# Minibinder variants against a Bacteroidota polyketide cyclase

The target was a polyketide cyclase from Bacteroidota.

Target sequence: MSSLKEKIDTLNSMIQQGAVLDAFEKFYAENVTMQENEDAPTVGKANNRVNEEAFVGGIVEFRKADIKNVIVSDNLTVVEWDFDFTHKDWGVRNYTQIAIQRWNDEGLIVNEKFYYNH

Starting binder: METAEEKYERLEREAAERVEELGGGERARRIEDEFSAILREALENGPVLLERIFFALDVALDQAR

Co-folded model of the target and the binder:
Amino acid sequence: MSSLKEKIDTLNSMIQQGAVLDAFEKFYAENVTMQENEDAPTVGKANNRVNEEAFVGGIVEFRKADIKNVIVSDNLTVVEWDFDFTHKDWGVRNYTQIAIQRWNDEGLIVNEKFYYNH
Amino acid sequence: METAEEKYERLEREAAERVEELGGGERARRIEDEFSAILREALENGPVLLERIFFALDVALDQAR
């Protein structure tokens, strides 16, 4: 059975449980690039770890992380999230996000893009 | 009523039109190519996912202006 399906399901479950930094360390490659919309990507795991830590550290209240849809194909996953949280720097965020992950042959994410309005 | 395949073809045409509005540059073409592959995968998963992937494509092309 698809090991990629199991990996994305585990990653998503860890995020839903609040284990965001643990999921990041487990599933992301050292050379990962991560990108919000069409903004310039953040390159490398160390640089992205800073962003992940800032996200987690600023959560005031986390209300919803629902998975609406998941696509798994070859080395590509696509996840539709419905999020609702308050962040100390960003305020209230209640939105739909499309997360697109590309995985390497070792089962680690090398590219992730997030698309959303607001 | 539009089938999933008809919706896929329509969304691909809309993507191509948006790319031409941007002048057909390298950035817009790269975005179109990436999302065309994803739209094809979404076709196999049904029409709801086609709309969600096109939402992401539309956001990406707006950002490429």

All structures and effects on binding were computed with a model rather than measured.

## R52T+F55V+Q63K

Computed binding went down sharply with R52T+F55V+Q63K. In the starting binder's third helix, Arg52 formed a salt bridge with target Glu80, Phe55 lay against target Ile98, Tyr116 and Asn117, and Gln63 met target Asn37 and Glu38. The mutant could not be placed reliably, possibly because it lost a charge pair and an aromatic ring together.

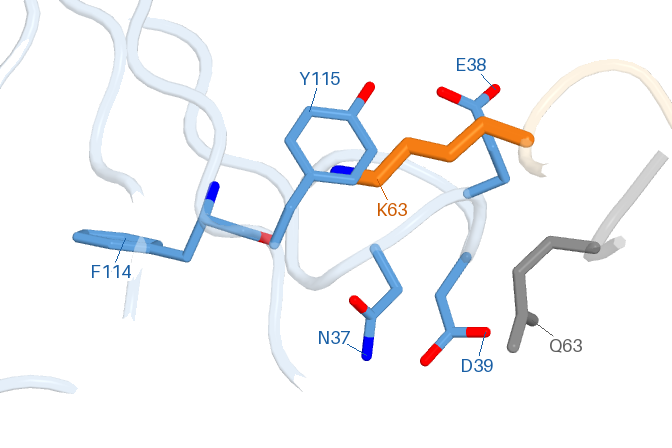
Q63K is shown with the old side chain in gray, the new one in orange, and target residues including Asn37, Glu38 and Asp39 in blue. Only one of the repeated predictions is pictured each time, with dashes for its possible hydrogen bonds; a bond that most other predictions lack is treated as absent in the text.

## I31M+A42T

I31M+A42T scored far below the starting design. In the binder's second helix, Ile31 had rested on target Glu38, while Ala42 only grazed target Ile71. Methionine is more flexible than isoleucine and threonine suits a helix less than alanine, but with no dependable pose the cause remained unclear.

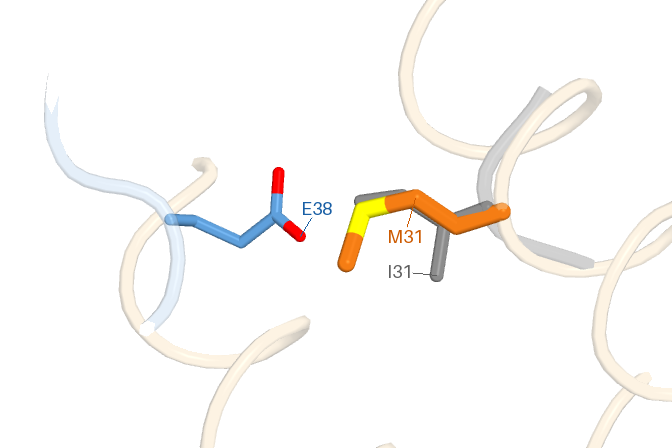
I31M is shown with target Glu38.

## E34P+L49Y

E34P+L49Y was expected to hurt binding severely. Binder Glu34 had paired with target Arg102 and Lys113, and binder Leu49 had sat against Asn69 and Ile71 on a target strand. Proline removed the charge and probably disturbed the second helix, while tyrosine may have been too large for the leucine's site.

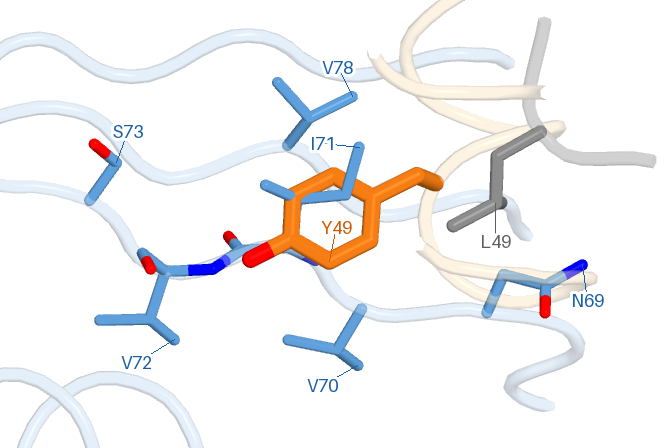
L49Y is shown with target Asn69 through Ser73 and Val78.

## F35Y+L49V

The F35Y+L49V mutant ranked much lower than the start. Binder Phe35 had contacted target Ile100 and Tyr115, and tyrosine added a hydroxyl to that ring. Valine shortened binder residue 49, perhaps leaving target Asn69 and Ile71 out of reach. The pose was uncertain, and the two effects could not be separated.

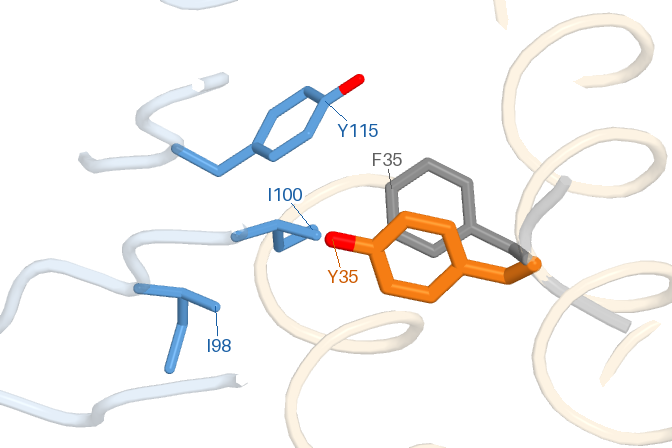
F35Y is shown with target Ile98, Ile100 and Tyr115.

## L49D+Q63R

With L49D+Q63R, computed binding fell steeply. Aspartate put a charge where binder Leu49 had covered target Ile71, a plausible penalty because charged groups are costly to strip of water. Arginine lengthened binder residue 63 beside the target's acidic loop, but no trustworthy pose showed what it did there.

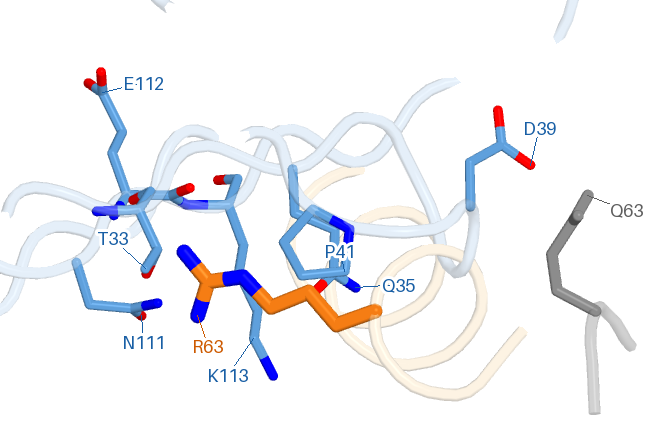
Q63R is shown with target residues including Gln35, Asp39 and Glu112.

## I31E+A42S

I31E+A42S also scored far below the start. Replacing binder Ile31 with glutamate put an acid at a position facing target Glu38, suggesting repulsion, although the mutant's placement was unresolved. Serine added a hydroxyl at binder position 42, which had made only marginal contact with target Ile71.

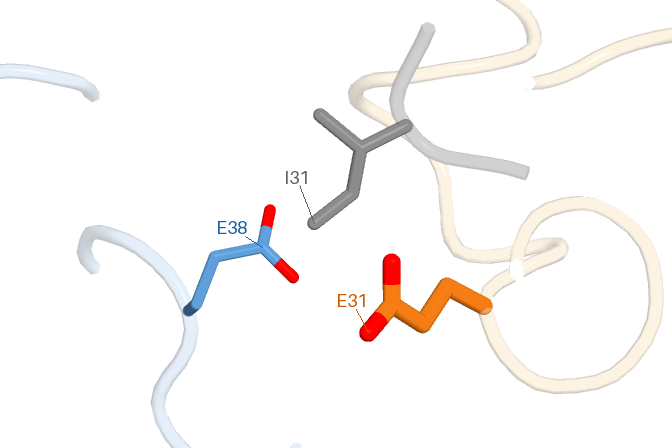
I31E is shown with target Glu38.

## R27N+E34R

R27N+E34R was expected to hurt greatly. Binder Arg27 had hydrogen-bonded to the backbone of target Glu38, which the shorter asparagine might not reach. E34R reversed the charge facing target Arg102 and Lys113, probably turning attraction into repulsion. No convincing complex emerged, and the start remained the best design so far.

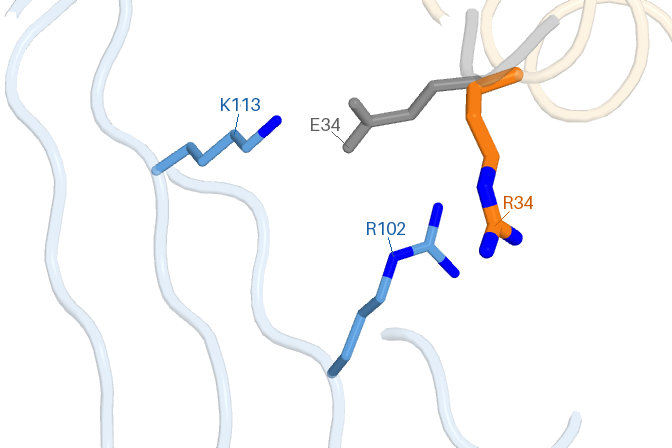
E34R is shown with target Arg102 and Lys113.

## N45F+G46N

Computed binding went up with N45F+G46N. At the end of the binder's second helix, Asn45 had only brushed target Ile71, whereas Phe45 lay against target Ser73. In the adjoining binder loop, Gly46 had lacked a steady partner, whereas Asn46 hydrogen-bonded to the backbone of target Val70.

Binder Leu49 also gained contacts with target Val70 and Glu80, although binder Glu41 lost its packing against target Ser73. A firmer hold on this strand may explain the gain. Both replacements were carried forward.

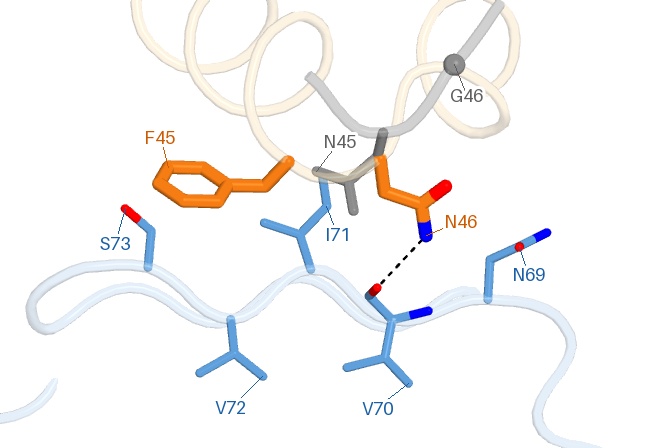
N45F+G46N is shown with target Asn69 through Ser73.

## V48N+L49T

V48N+L49T ranked far lower than the best design so far. Early in the binder's third helix, Val48 had touched target Asn69, and Leu49 had nestled among target Asn69, Val70, Ile71 and Glu80. The mutant had no reliable pose, and making both side chains polar probably weakened this packing.

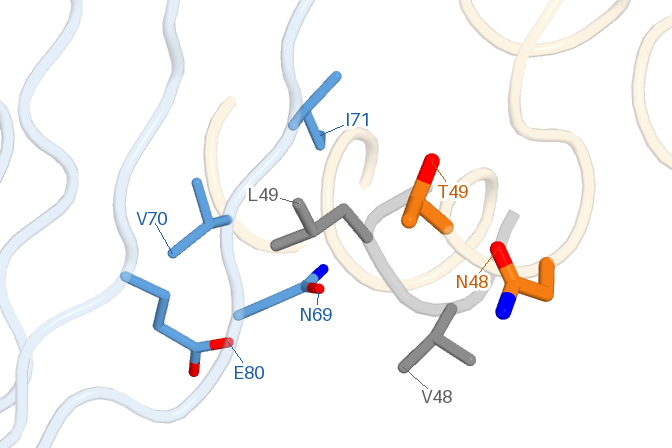
V48N+L49T is shown with target Asn69, Val70, Ile71 and Glu80.

## F35Y+F45K+Q63R

F35Y+F45K+Q63R scored above the best design so far and took its place. Binder Gln63 had hydrogen-bonded to target Asp39 and the Glu38 backbone. Arg63 kept the backbone bond, added another to target Asn37 and formed a salt bridge with Asp39, suiting this acidic loop. Binder Lys45 exchanged the phenylalanine's packing for hydrogen bonds to target Ser73 and the Val72 backbone.

Binder Tyr35 hydrogen-bonded to target Tyr115 but lost the earlier ring packing, and binder Arg27 and Ile31 released target Glu38. No replacement could be credited alone. However, tolerance of F35Y and Q63R here suggested that their earlier mutants had suffered mainly from losing Leu49.

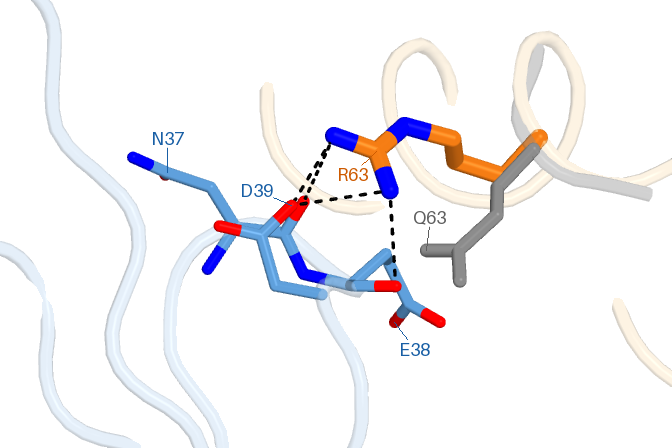
Q63R is shown with target Asn37, Glu38 and Asp39.

## V48M+F55V

V48M+F55V sent computed binding far down. Binder Phe55 had spanned target Tyr115, Tyr116 and Asn117, a surface probably too broad for valine, while methionine added length at binder position 48 beside target Asn69. Both mutants containing F55V lacked a dependable pose, though neither isolated that replacement.

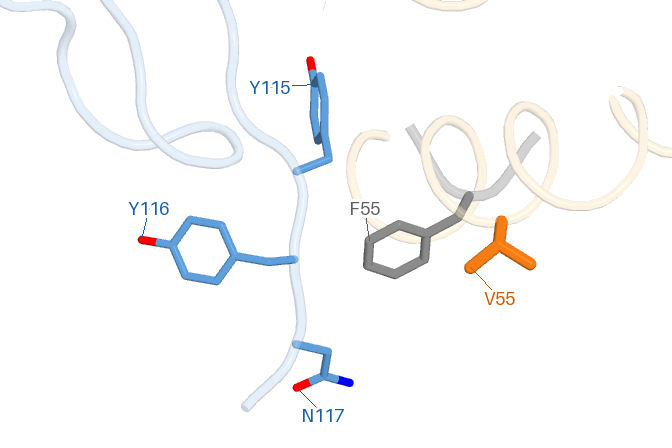
F55V is shown with target Tyr115, Tyr116 and Asn117.

## A37E+L49D

The A37E+L49D mutant scored far below the best design so far. Ala37, in the binder's second helix, had made no consistent contact, whereas binder Leu49 had engaged target Asn69, Ile71 and Glu80. Placement was again uncertain, but an aspartate beside nonpolar Ile71 and acidic Glu80 seemed the likelier liability.

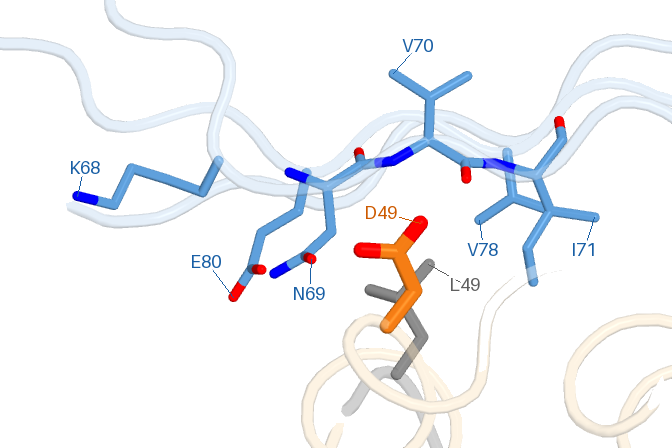
L49D is shown with target residues including Asn69, Ile71 and Glu80.

## Y35F+A37E

Y35F+A37E was expected to help, and this mutant became the best design so far. Restoring binder Phe35 traded the hydrogen bond to target Tyr115 for packing against target Ile100 and Tyr115. Binder Glu37 formed a salt bridge with target Arg102, which alanine could not offer.

Binder Arg27 and Ile31 regained target Glu38. Against this, binder Glu34 came near that like-charged residue, and binder Lys45 lost its backbone bond to target Val72. Either replacement could have driven the gain, but the result pointed to L49D as the problem in the preceding mutant.

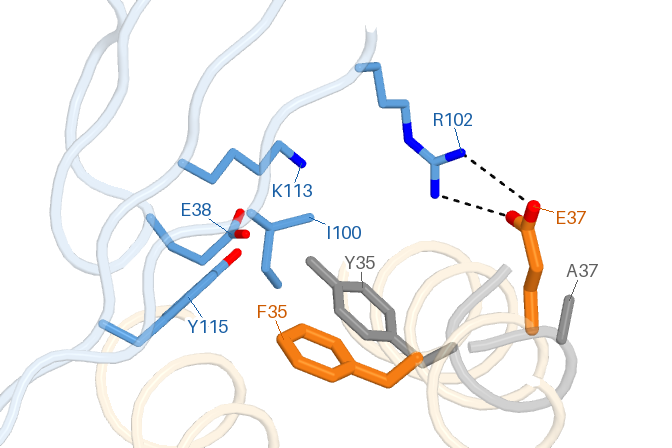
Y35F+A37E is shown with target Glu38, Ile100, Arg102, Lys113 and Tyr115.

## N46F+V59W

Computed binding dropped heavily with N46F+V59W. Binder Asn46 had hydrogen-bonded to target Asn69 and the Val70 backbone, which a phenylalanine side chain cannot do. In the binder's third helix, Val59 had touched target Asn37, where tryptophan may have been too bulky. The pose was too uncertain to test either explanation.

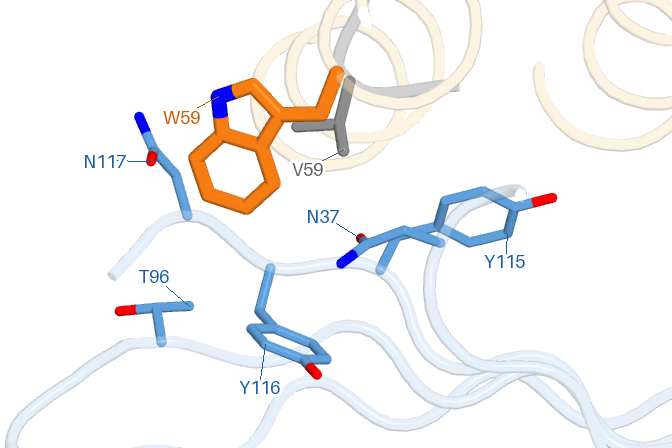
V59W is shown with target Asn37, Thr96 and Tyr115 through Asn117.

## V48S+R63Y

V48S+R63Y ranked much lower than the best design so far. Binder Ser48 lost the valine's contact with target Asn69. Binder Tyr63 lay against target Asn37, Glu38 and Tyr116 but gave up the salt bridge to Asp39. The binder shifted, and its Arg27 and Ile31 left target Glu38. New packing, including binder Ile38 against target Leu76, apparently did not compensate.

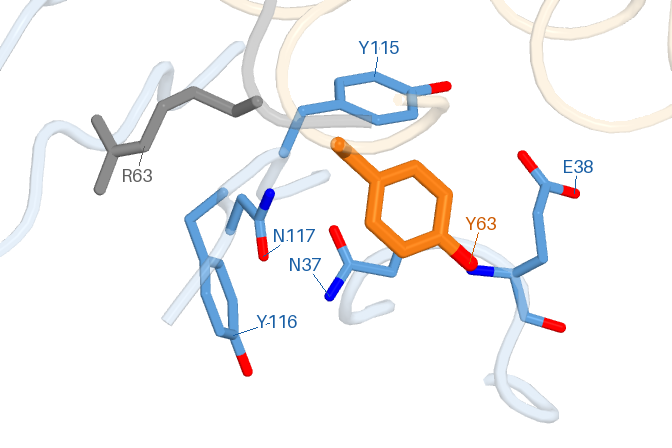
R63Y is shown with target Asn37, Glu38 and Tyr115 through Asn117.

## L49K+R63P

L49K+R63P was expected to hurt severely. Lysine brought a charge into the site that binder Leu49 had filled, and although target Glu80 was nearby, no credible pose resulted. Proline removed the salt bridge from binder Arg63 to target Asp39 and may have distorted the end of the third helix.

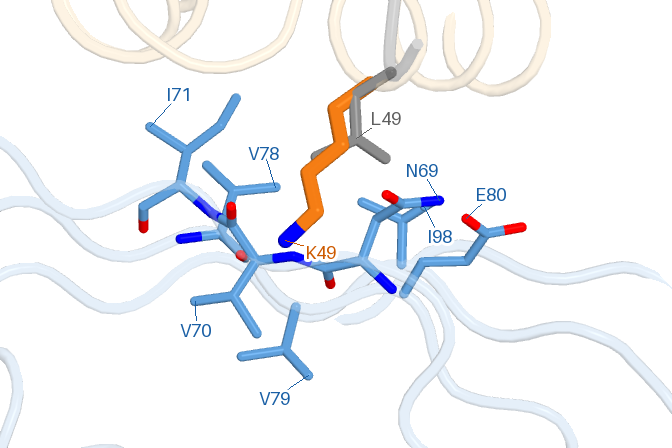
L49K is shown with target residues including Ile71, Val78, Glu80 and Ile98.

## A37E+N45K+G46N+Q63R

The best design overall came from the Y35F+A37E step and differed from the start by A37E+N45K+G46N+Q63R. It ranked far higher than the start, and its interface was predicted with confidence.

Final binder: METAEEKYERLEREAAERVEELGGGERARRIEDEFSEILREALEKNPVLLERIFFALDVALDRAR

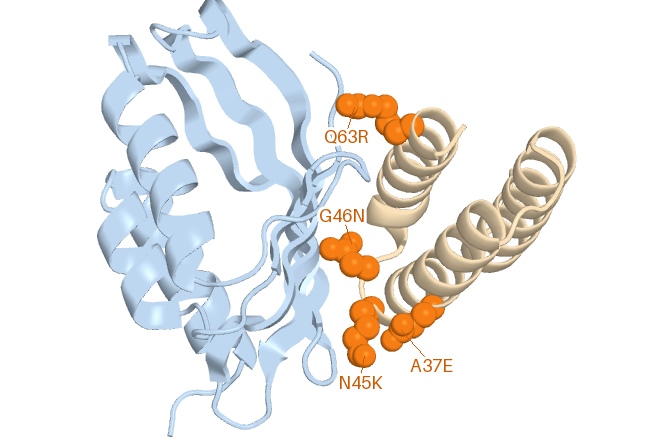
The final complex is shown with the target in pale blue, the binder in pale orange, and side chains that differ from the start as orange spheres.

The predictions favored a nonpolar binder core against the target's strands: Leu49 on target Ile71 and its neighbors, Phe35 and Ile38 on target Ile100, and Ala56 on target Ile98 and Tyr115, with aromatic Phe55 on target Tyr116. Around it they favored complementary charges, with binder Glu34 and Glu37 facing target Lys113 and Arg102, and binder Arg52 and Arg63 facing target Glu80 and Asp39. Hydrogen-bonding side chains at binder positions 45 and 46 suited the target strand from Asn69 to Ser73.

The predictions most consistently disfavored mutants lacking Leu49, whether the substitute was smaller, aromatic, polar or charged. They also disfavored mutants that shrank binder Phe55, enlarged Val59, replaced Ile31 or Val48, broke salt bridges or put proline in a helix. Because every mutant combined replacements, these preferences for individual positions remained inferences.